# Substitutions in a minibinder against a Salmonella enterica secreted protein

The target is a secreted protein from Salmonella enterica.

Target sequence: MTLRYPALLTPLLMMFAFSVHGEPPLPQDVQHFLSNAEMCQHLAGEWDSSLPEEDKKDIEKGINTWCPPAKKALPGLREKYKENKEIIKKLSEYDF

Starting binder sequence: GPRLFLVLIVDAESAEEALEKALAEIQKALPDARLSARLVKKESEDEQTFEVIADFPDGEATYLRVRIWRMSLGNYNITVRSHSRPDQ

All structures and outcomes here are computed predictions, and none has been tested by experiment.

## Trial 1: M71T and R81W

One would expect the M71T/R81W variant to bind much more weakly than the starting design, which remains the incumbent. The binder's Met71, in a loop, rests on target Ser35, while its Arg81, on strand 5, forms a salt bridge with target Glu46 and lies against Ile59. The variant cannot be placed reliably. Tryptophan cannot replace the charge pair, a plausible cost, though the shorter threonine may contribute.

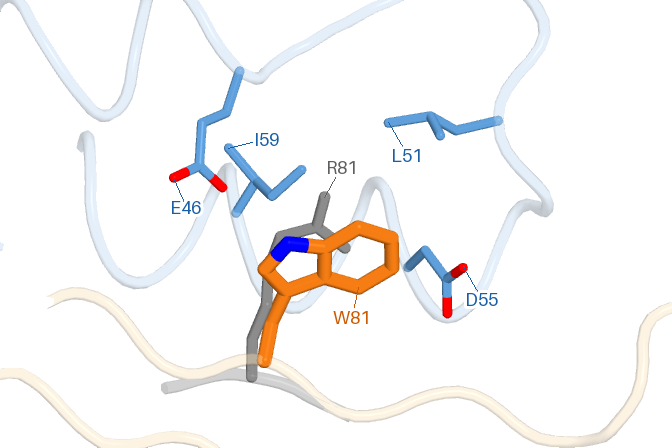
R81W, overlaid on the earlier pose near target Glu46, Leu51, Asp55 and Ile59, with the old side chain gray, the new one orange and target residues blue. In every panel, a dashed line is a polar contact in that particular model; the description keeps to bonds found in a majority of the models.

## Trial 2: V7P and M71P

V7P with M71P is predicted to improve binding greatly, and the variant becomes the incumbent. On binder strand 1, Pro7 keeps valine's contacts with target Met39 and Trp66. Binder Pro71 meets target Leu34, Ser35 and Glu38, where methionine reached only Ser35. The binder's Ile9 gains contact with target Ser35, and its Trp69 now touches and hydrogen-bonds to target Glu38.

In exchange, binder Arg67 loses its salt bridge to target Glu46, and binder Ser72 its backbone hydrogen bond to Glu38. Proline restricts the backbone and may hold a shape that fits the target helix, but neither substitution can be credited alone.

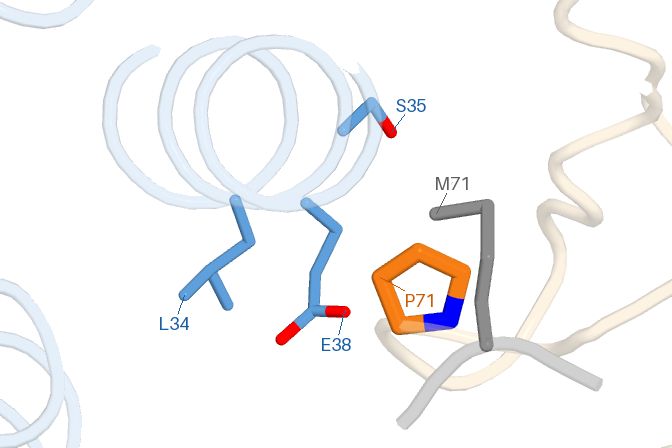
M71P beside target Leu34, Ser35 and Glu38.

## Trial 3: F5D and L8F

F5D and L8F are expected to weaken the complex, so the incumbent stays. Binder Phe5, on strand 1, covers target Leu43, Asp58 and Gly62. Aspartate keeps only Asp58, bringing two negative charges together, and hydrogen bonds to target Glu38 and His42 disappear elsewhere. Binder position 8 only grazes the target with either side chain, so lost packing and repulsion at position 5 seem the likelier causes.

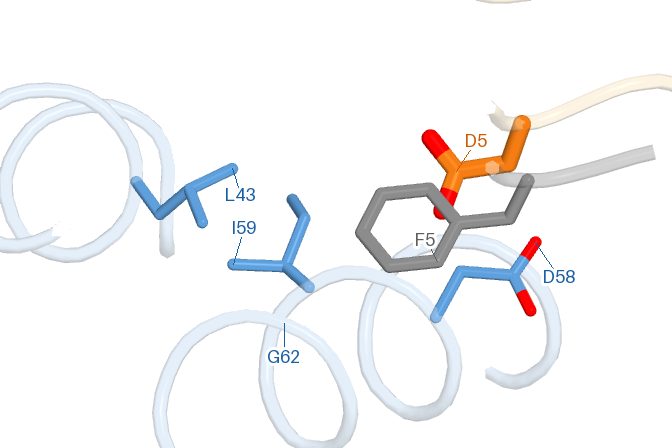
F5D with target Leu43, Asp58, Ile59 and Gly62.

## Trial 4: F5I and W69F

Once F5I and W69F are made, the predicted interaction is severely undermined, and both are dropped. Binder Trp69, on strand 4, lies across target Glu38, Met39 and His42 and donates a hydrogen bond to Glu38, which phenylalanine cannot do. Isoleucine at binder position 5 lacks the flat ring that met target Leu43 and Gly62. No dependable pose emerges, suggesting that hydrophobicity alone is insufficient at one or both sites.

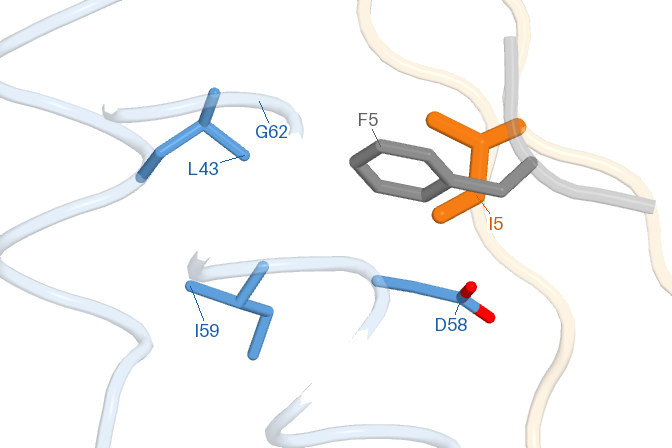
F5I near target Leu43, Asp58, Ile59 and Gly62.

## Trial 5: K21V and N77Q

One would expect the K21V/N77Q variant to bind more weakly than the incumbent, which is kept. Binder position 21, in helix 1, has no lasting target contact either way. On strand 5, binder Asn77 hydrogen-bonds to the backbone of target Ser35 and touches Ser35 and Met39. Glutamine adds a bond to the Met39 backbone, but the binder's Trp69 loses target Glu38 and its Pro71 loses target Leu34. The longer amide may disturb its neighbours enough to outweigh gains elsewhere, including a restored salt bridge to target Glu46.

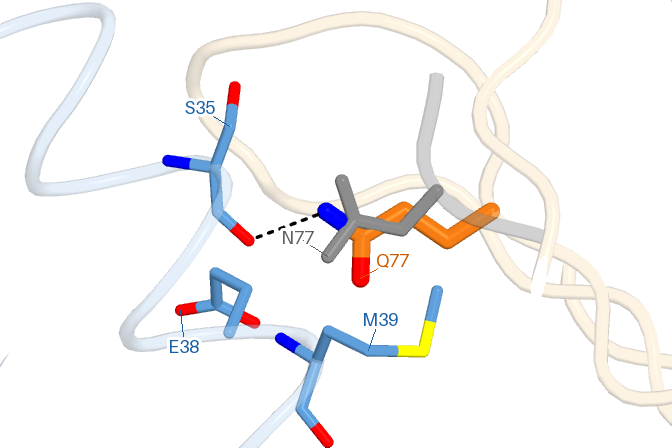
N77Q beside target Ser35, Glu38 and Met39.

## Trial 6: N77Q and R81Q

N77Q with R81Q is predicted to impair binding greatly, and neither is retained. Binder Gln77 makes the same contacts as in the previous trial, while binder Pro71 loses target Leu34 and Ser35. At binder position 81, glutamine gives up the salt bridge to target Glu46 and only brushes Ile59. The steeper decline this time suggests that arginine's charge and reach matter.

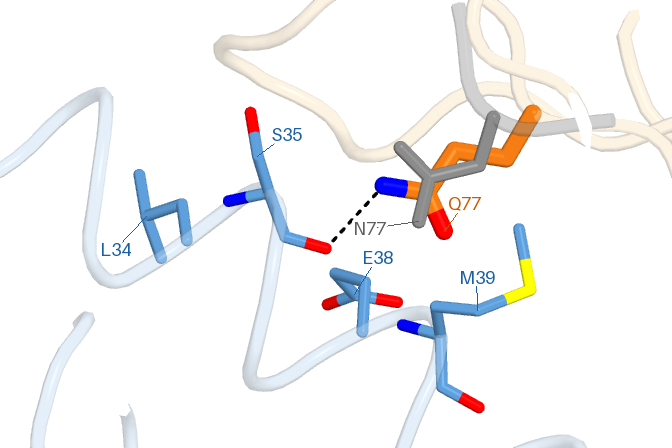
N77Q with target Leu34, Ser35, Glu38 and Met39.

## Trial 7: P7V and I9T

P7V and I9T are expected to weaken the complex considerably, leaving the incumbent in place. Binder Val7 touches target Met39 and Trp66 as proline does. Farther along strand 1, the smaller Thr9 scarcely reaches target Ser35 and Trp66, against which isoleucine rested. The cost could lie in that thinner packing or in losing proline's backbone constraint; this pair does not separate them.

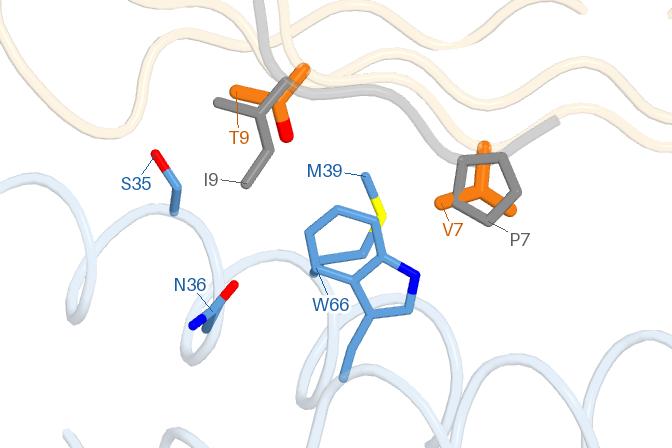
P7V and I9T near target Ser35, Asn36, Met39 and Trp66.

## Trial 8: L8K and R67E

With L8K and R67E made, the modelled interaction is badly undermined, and the pair is discarded. Binder position 8 remains marginal to the interface. On strand 4, binder Glu67 keeps arginine's contact with target His42 and adds a hydrogen bond, but puts a negative charge near target Glu46. The binder's Trp69 and Thr79 also lose their hydrogen bonds to the target. Repulsion from this acidic surface is a reasonable explanation.

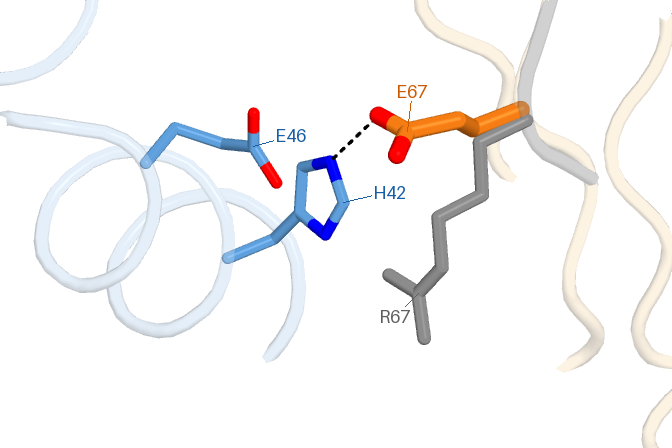
R67E beside target His42 and Glu46.

## Trial 9: R3K and P7M

One would expect the R3K/P7M variant to bind far less tightly, so the incumbent stands. At binder loop position 3, lysine preserves arginine's salt bridges to target Glu54, Asp55 and Asp58. Binder Met7 extends beyond target Met39 and Trp66 to Leu43 and Gly62, the very residues that binder Phe5 now loses. Methionine appears to compete with the ring for space, although an effect of lysine cannot be excluded.

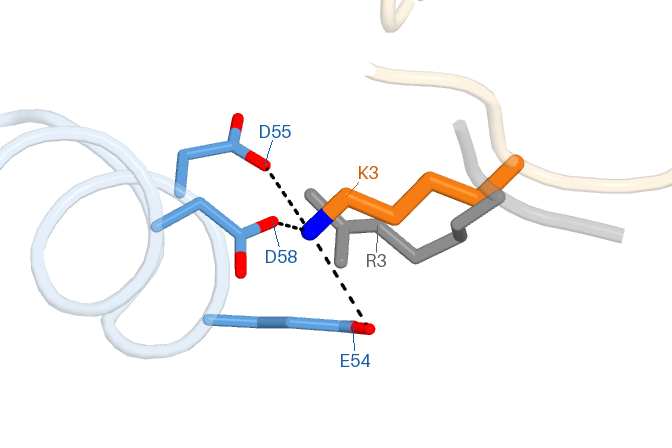
R3K with target Glu54, Asp55 and Asp58.

## Trial 10: I9L and S72N

I9L with S72N is predicted to make little difference to binding, and the incumbent is unchanged. Binder Leu9 meets target Ser35 and Trp66 just as isoleucine does. In the binder loop, Asn72 settles against target Leu26 and Leu34, which serine only skimmed, while neighbouring Pro71 loses target Ser35. The small gain and loss may cancel.

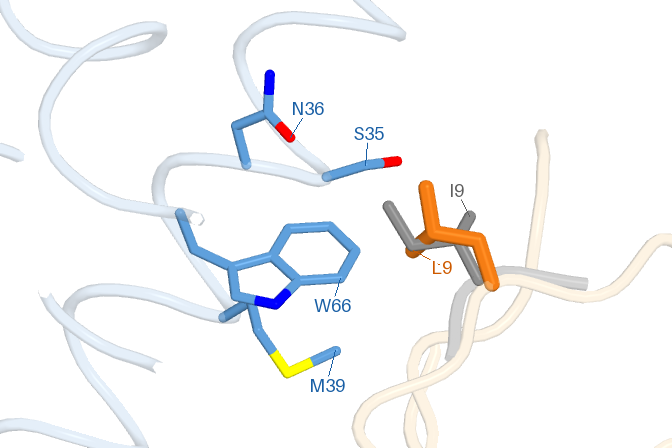
I9L near target Ser35, Asn36, Met39 and Trp66.

## Trial 11: F5N and R67Y

F5N and R67Y are expected to weaken the complex sharply and are not carried forward. Binder Tyr67 lies against target His42 as arginine did, though binder Thr79 loses its hydrogen bond to that histidine. Binder Asn5 retains target Asp58 but gives up Leu43 and Gly62. Since asparagine is neutral, losing the ring's packing may be costly even without charge repulsion.

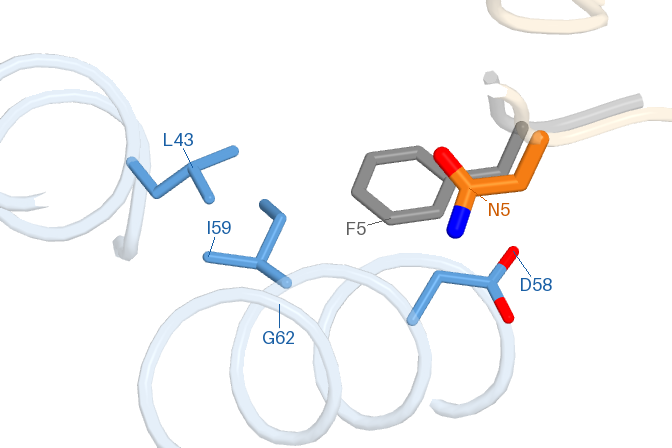
F5N beside target Leu43, Asp58, Ile59 and Gly62.

## Trial 12: F5H and S82E

Once F5H and S82E are made, the computed interaction is greatly undermined, and the incumbent holds. The variant has no trustworthy pose, so any explanation is tentative. Histidine at binder position 5 offers target Leu43 a smaller, more polar ring. Binder Ser82, on strand 5, lightly touches target Asp55, which could repel a glutamate.

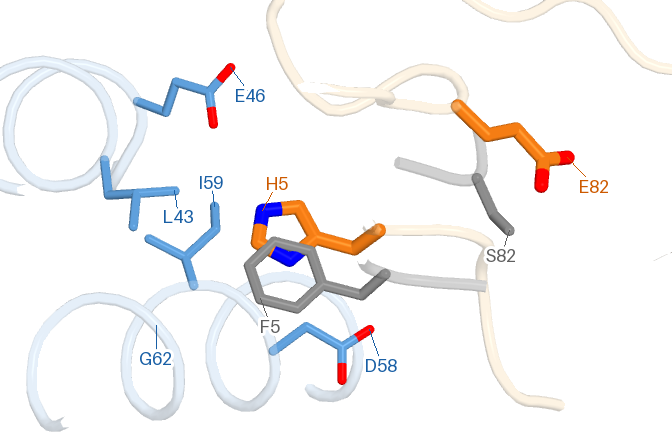
F5H and S82E with target Leu43, Glu46, Asp58, Ile59 and Gly62.

## Trial 13: F5L and N77Q

One would expect much weaker binding from the F5L/N77Q variant, which is set aside. Its position on the target is uncertain. N77Q has already accompanied losses, but those variants kept a defined pose beside target Ser35 and Met39. The difference hints that leucine cannot reproduce the fit of binder Phe5 against target Leu43, Asp58 and Gly62.

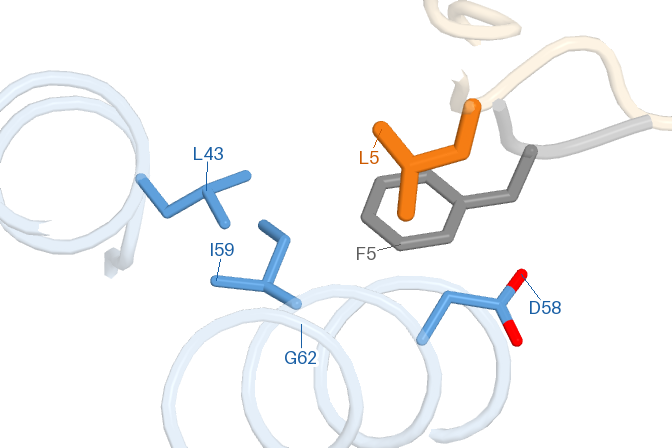
F5L near target Leu43, Asp58, Ile59 and Gly62.

## Trial 14: I9T and E13D

I9T with E13D is predicted to improve binding, and both join the incumbent. Binder Thr9 keeps isoleucine's contact with target Trp66 but releases Ser35, which now hydrogen-bonds to binder Asn75. Binder loop position 13 makes no persistent target contact before or after. Meanwhile, the binder's Phe5 loses target Gly62 and its Arg81 loses target Ile59, so the contacts do not clearly explain the gain. The result does suggest that removing the proline was the main liability in trial 7.

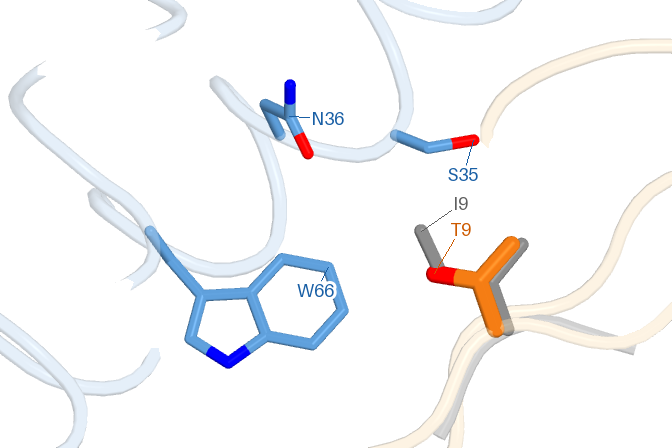
I9T beside target Ser35, Asn36 and Trp66.

## Trial 15: R3N and P7Y

R3N and P7Y are expected to weaken the complex drastically, and neither is kept. No reliable bound arrangement is found. Neutral asparagine cannot form the salt bridges from binder Arg3 to target Asp55 and Asp58, and tyrosine may be too bulky where binder Pro7 fits against target Met39 and Trp66. Either could account for the result.

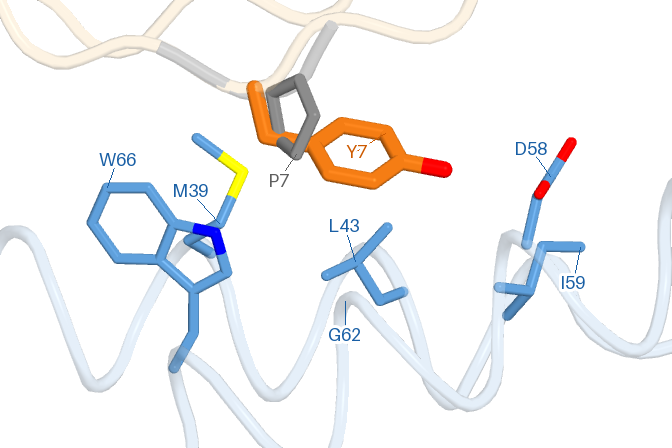
P7Y among target Met39, Leu43, Asp58, Ile59, Gly62 and Trp66.

## Trial 16: D11Q and Q48L

Once D11Q and Q48L are made, the predicted interaction is strengthened, making this variant the incumbent. Neither binder position, 11 on strand 1 or 48 on strand 3, holds a contact with the target in either design. Binder Asn75 switches its hydrogen bond from target Ser35 to Gln31. Removing a negative charge might suit an acidic partner, but direct contacts leave the improvement unexplained.

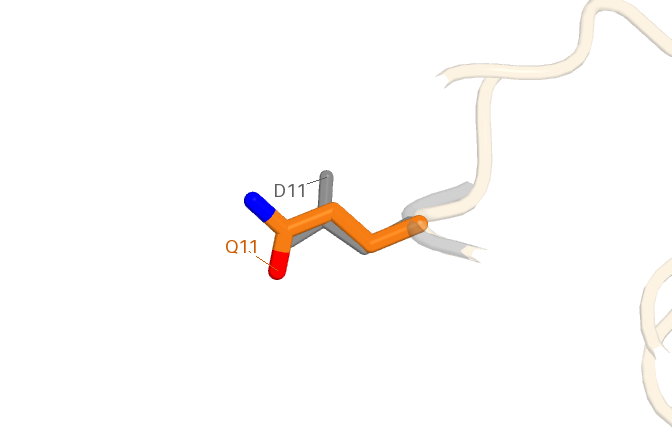
D11Q, with no target residue near enough to be drawn.

## Trial 17: N75L and N77F

One would expect the N75L/N77F variant to bind far more weakly, and it is rejected. Both substitutions remove amides from binder strand 5. Its Leu75 no longer engages target Gln31, and its Phe77 lies against target Ser35, Glu38 and Met39 without asparagine's bond to the Ser35 backbone. The binder shifts, and its Phe5 and Pro71 lose target Ile59 and Leu34, respectively. The asparagines may help fix the binder's alignment along the helix.

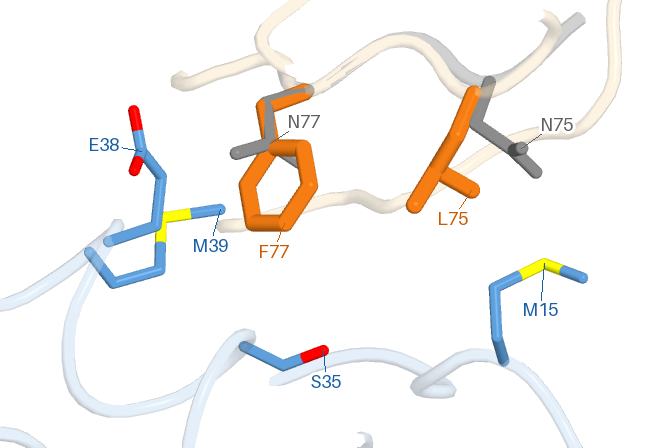
N77F and N75L near target Met15, Ser35, Glu38 and Met39, with the old binder overlaid on the new pose.

## Trial 18: P71H and N77P

P71H with N77P is predicted to impair binding severely, so the incumbent remains. Binder His71 hydrogen-bonds to target Glu38 and keeps Leu34, but loses Ser35. Binder Pro77 has no donor for the target Ser35 backbone and only grazes Glu38 and Met39. The pose moves, and the binder's Arg67, Trp69 and Asn75 lose their hydrogen bonds to the target. New contacts, including a bond from binder Thr79 to target Glu46, apparently do not compensate.

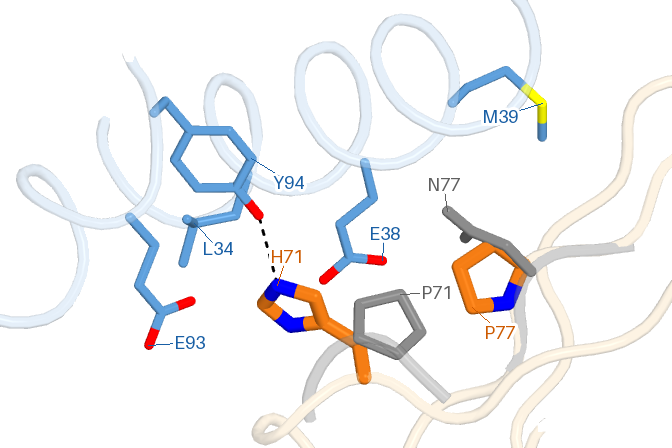
P71H and N77P near target Leu34, Glu38, Met39, Glu93 and Tyr94, with the old binder overlaid on the new pose.

## Trial 19: R3Y and L8S

R3Y and L8S are expected to weaken the complex greatly and are not adopted. The variant finds no convincing placement. Tyrosine removes the charge that pairs binder Arg3 with target Glu54, Asp55 and Asp58. Binder Leu8 hardly reaches target Met39 and Trp66, so any harm from serine may come through the binder's own fold.

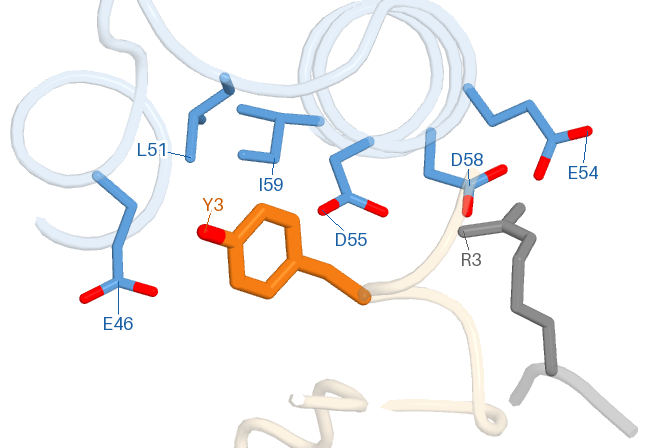
R3Y, overlaid on the earlier pose near target Glu46, Leu51, Glu54, Asp55, Asp58 and Ile59.

## V7P, I9T, D11Q, E13D, Q48L and M71P together

The best design overall is the incumbent from trial 16. Its interface is modelled with confidence, and it is predicted to bind far better than the starting design.

Final binder sequence: GPRLFLPLTVQADSAEEALEKALAEIQKALPDARLSARLVKKESEDELTFEVIADFPDGEATYLRVRIWRPSLGNYNITVRSHSRPDQ

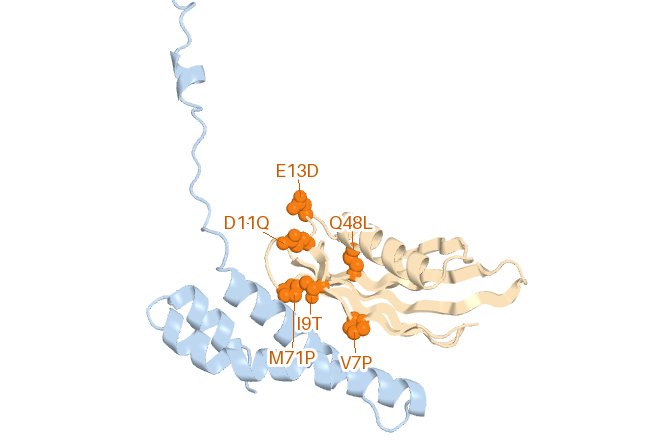
The whole final complex, with the target pale blue, the binder pale orange and side chains that differ from the start as orange spheres.

## What this target wants from a binder

The predictions favor positive charges facing the target's acidic residues: binder Arg3 against target Glu54, Asp55 and Asp58, and binder Arg81 against target Glu46. They also favor closely fitted nonpolar side chains: phenylalanine at binder position 5 against target Leu43, Asp58 and Ile59, a compact proline at 7 against target Met39 and Trp66, and another at 71 against target Leu34, Ser35 and Glu38.

Hydrogen bonds complete the modelled interface. Binder Trp69 combines broad packing with a bond to target Glu38, and the binder's Arg67 and Thr79 both engage target His42. Short amides suit binder positions 75 and 77, where they reach target Gln31 and the Ser35 backbone. Binder position 9 is more permissive, accommodating isoleucine, leucine or threonine.

Because substitutions come in pairs, these preferences remain inferences. On the binder, the predictions argue against replacing Phe5, Pro7 or Asn77, removing the donor at 69, neutralizing Arg3 or Arg81, and placing acidic side chains beside target Glu46, Asp55 or Asp58.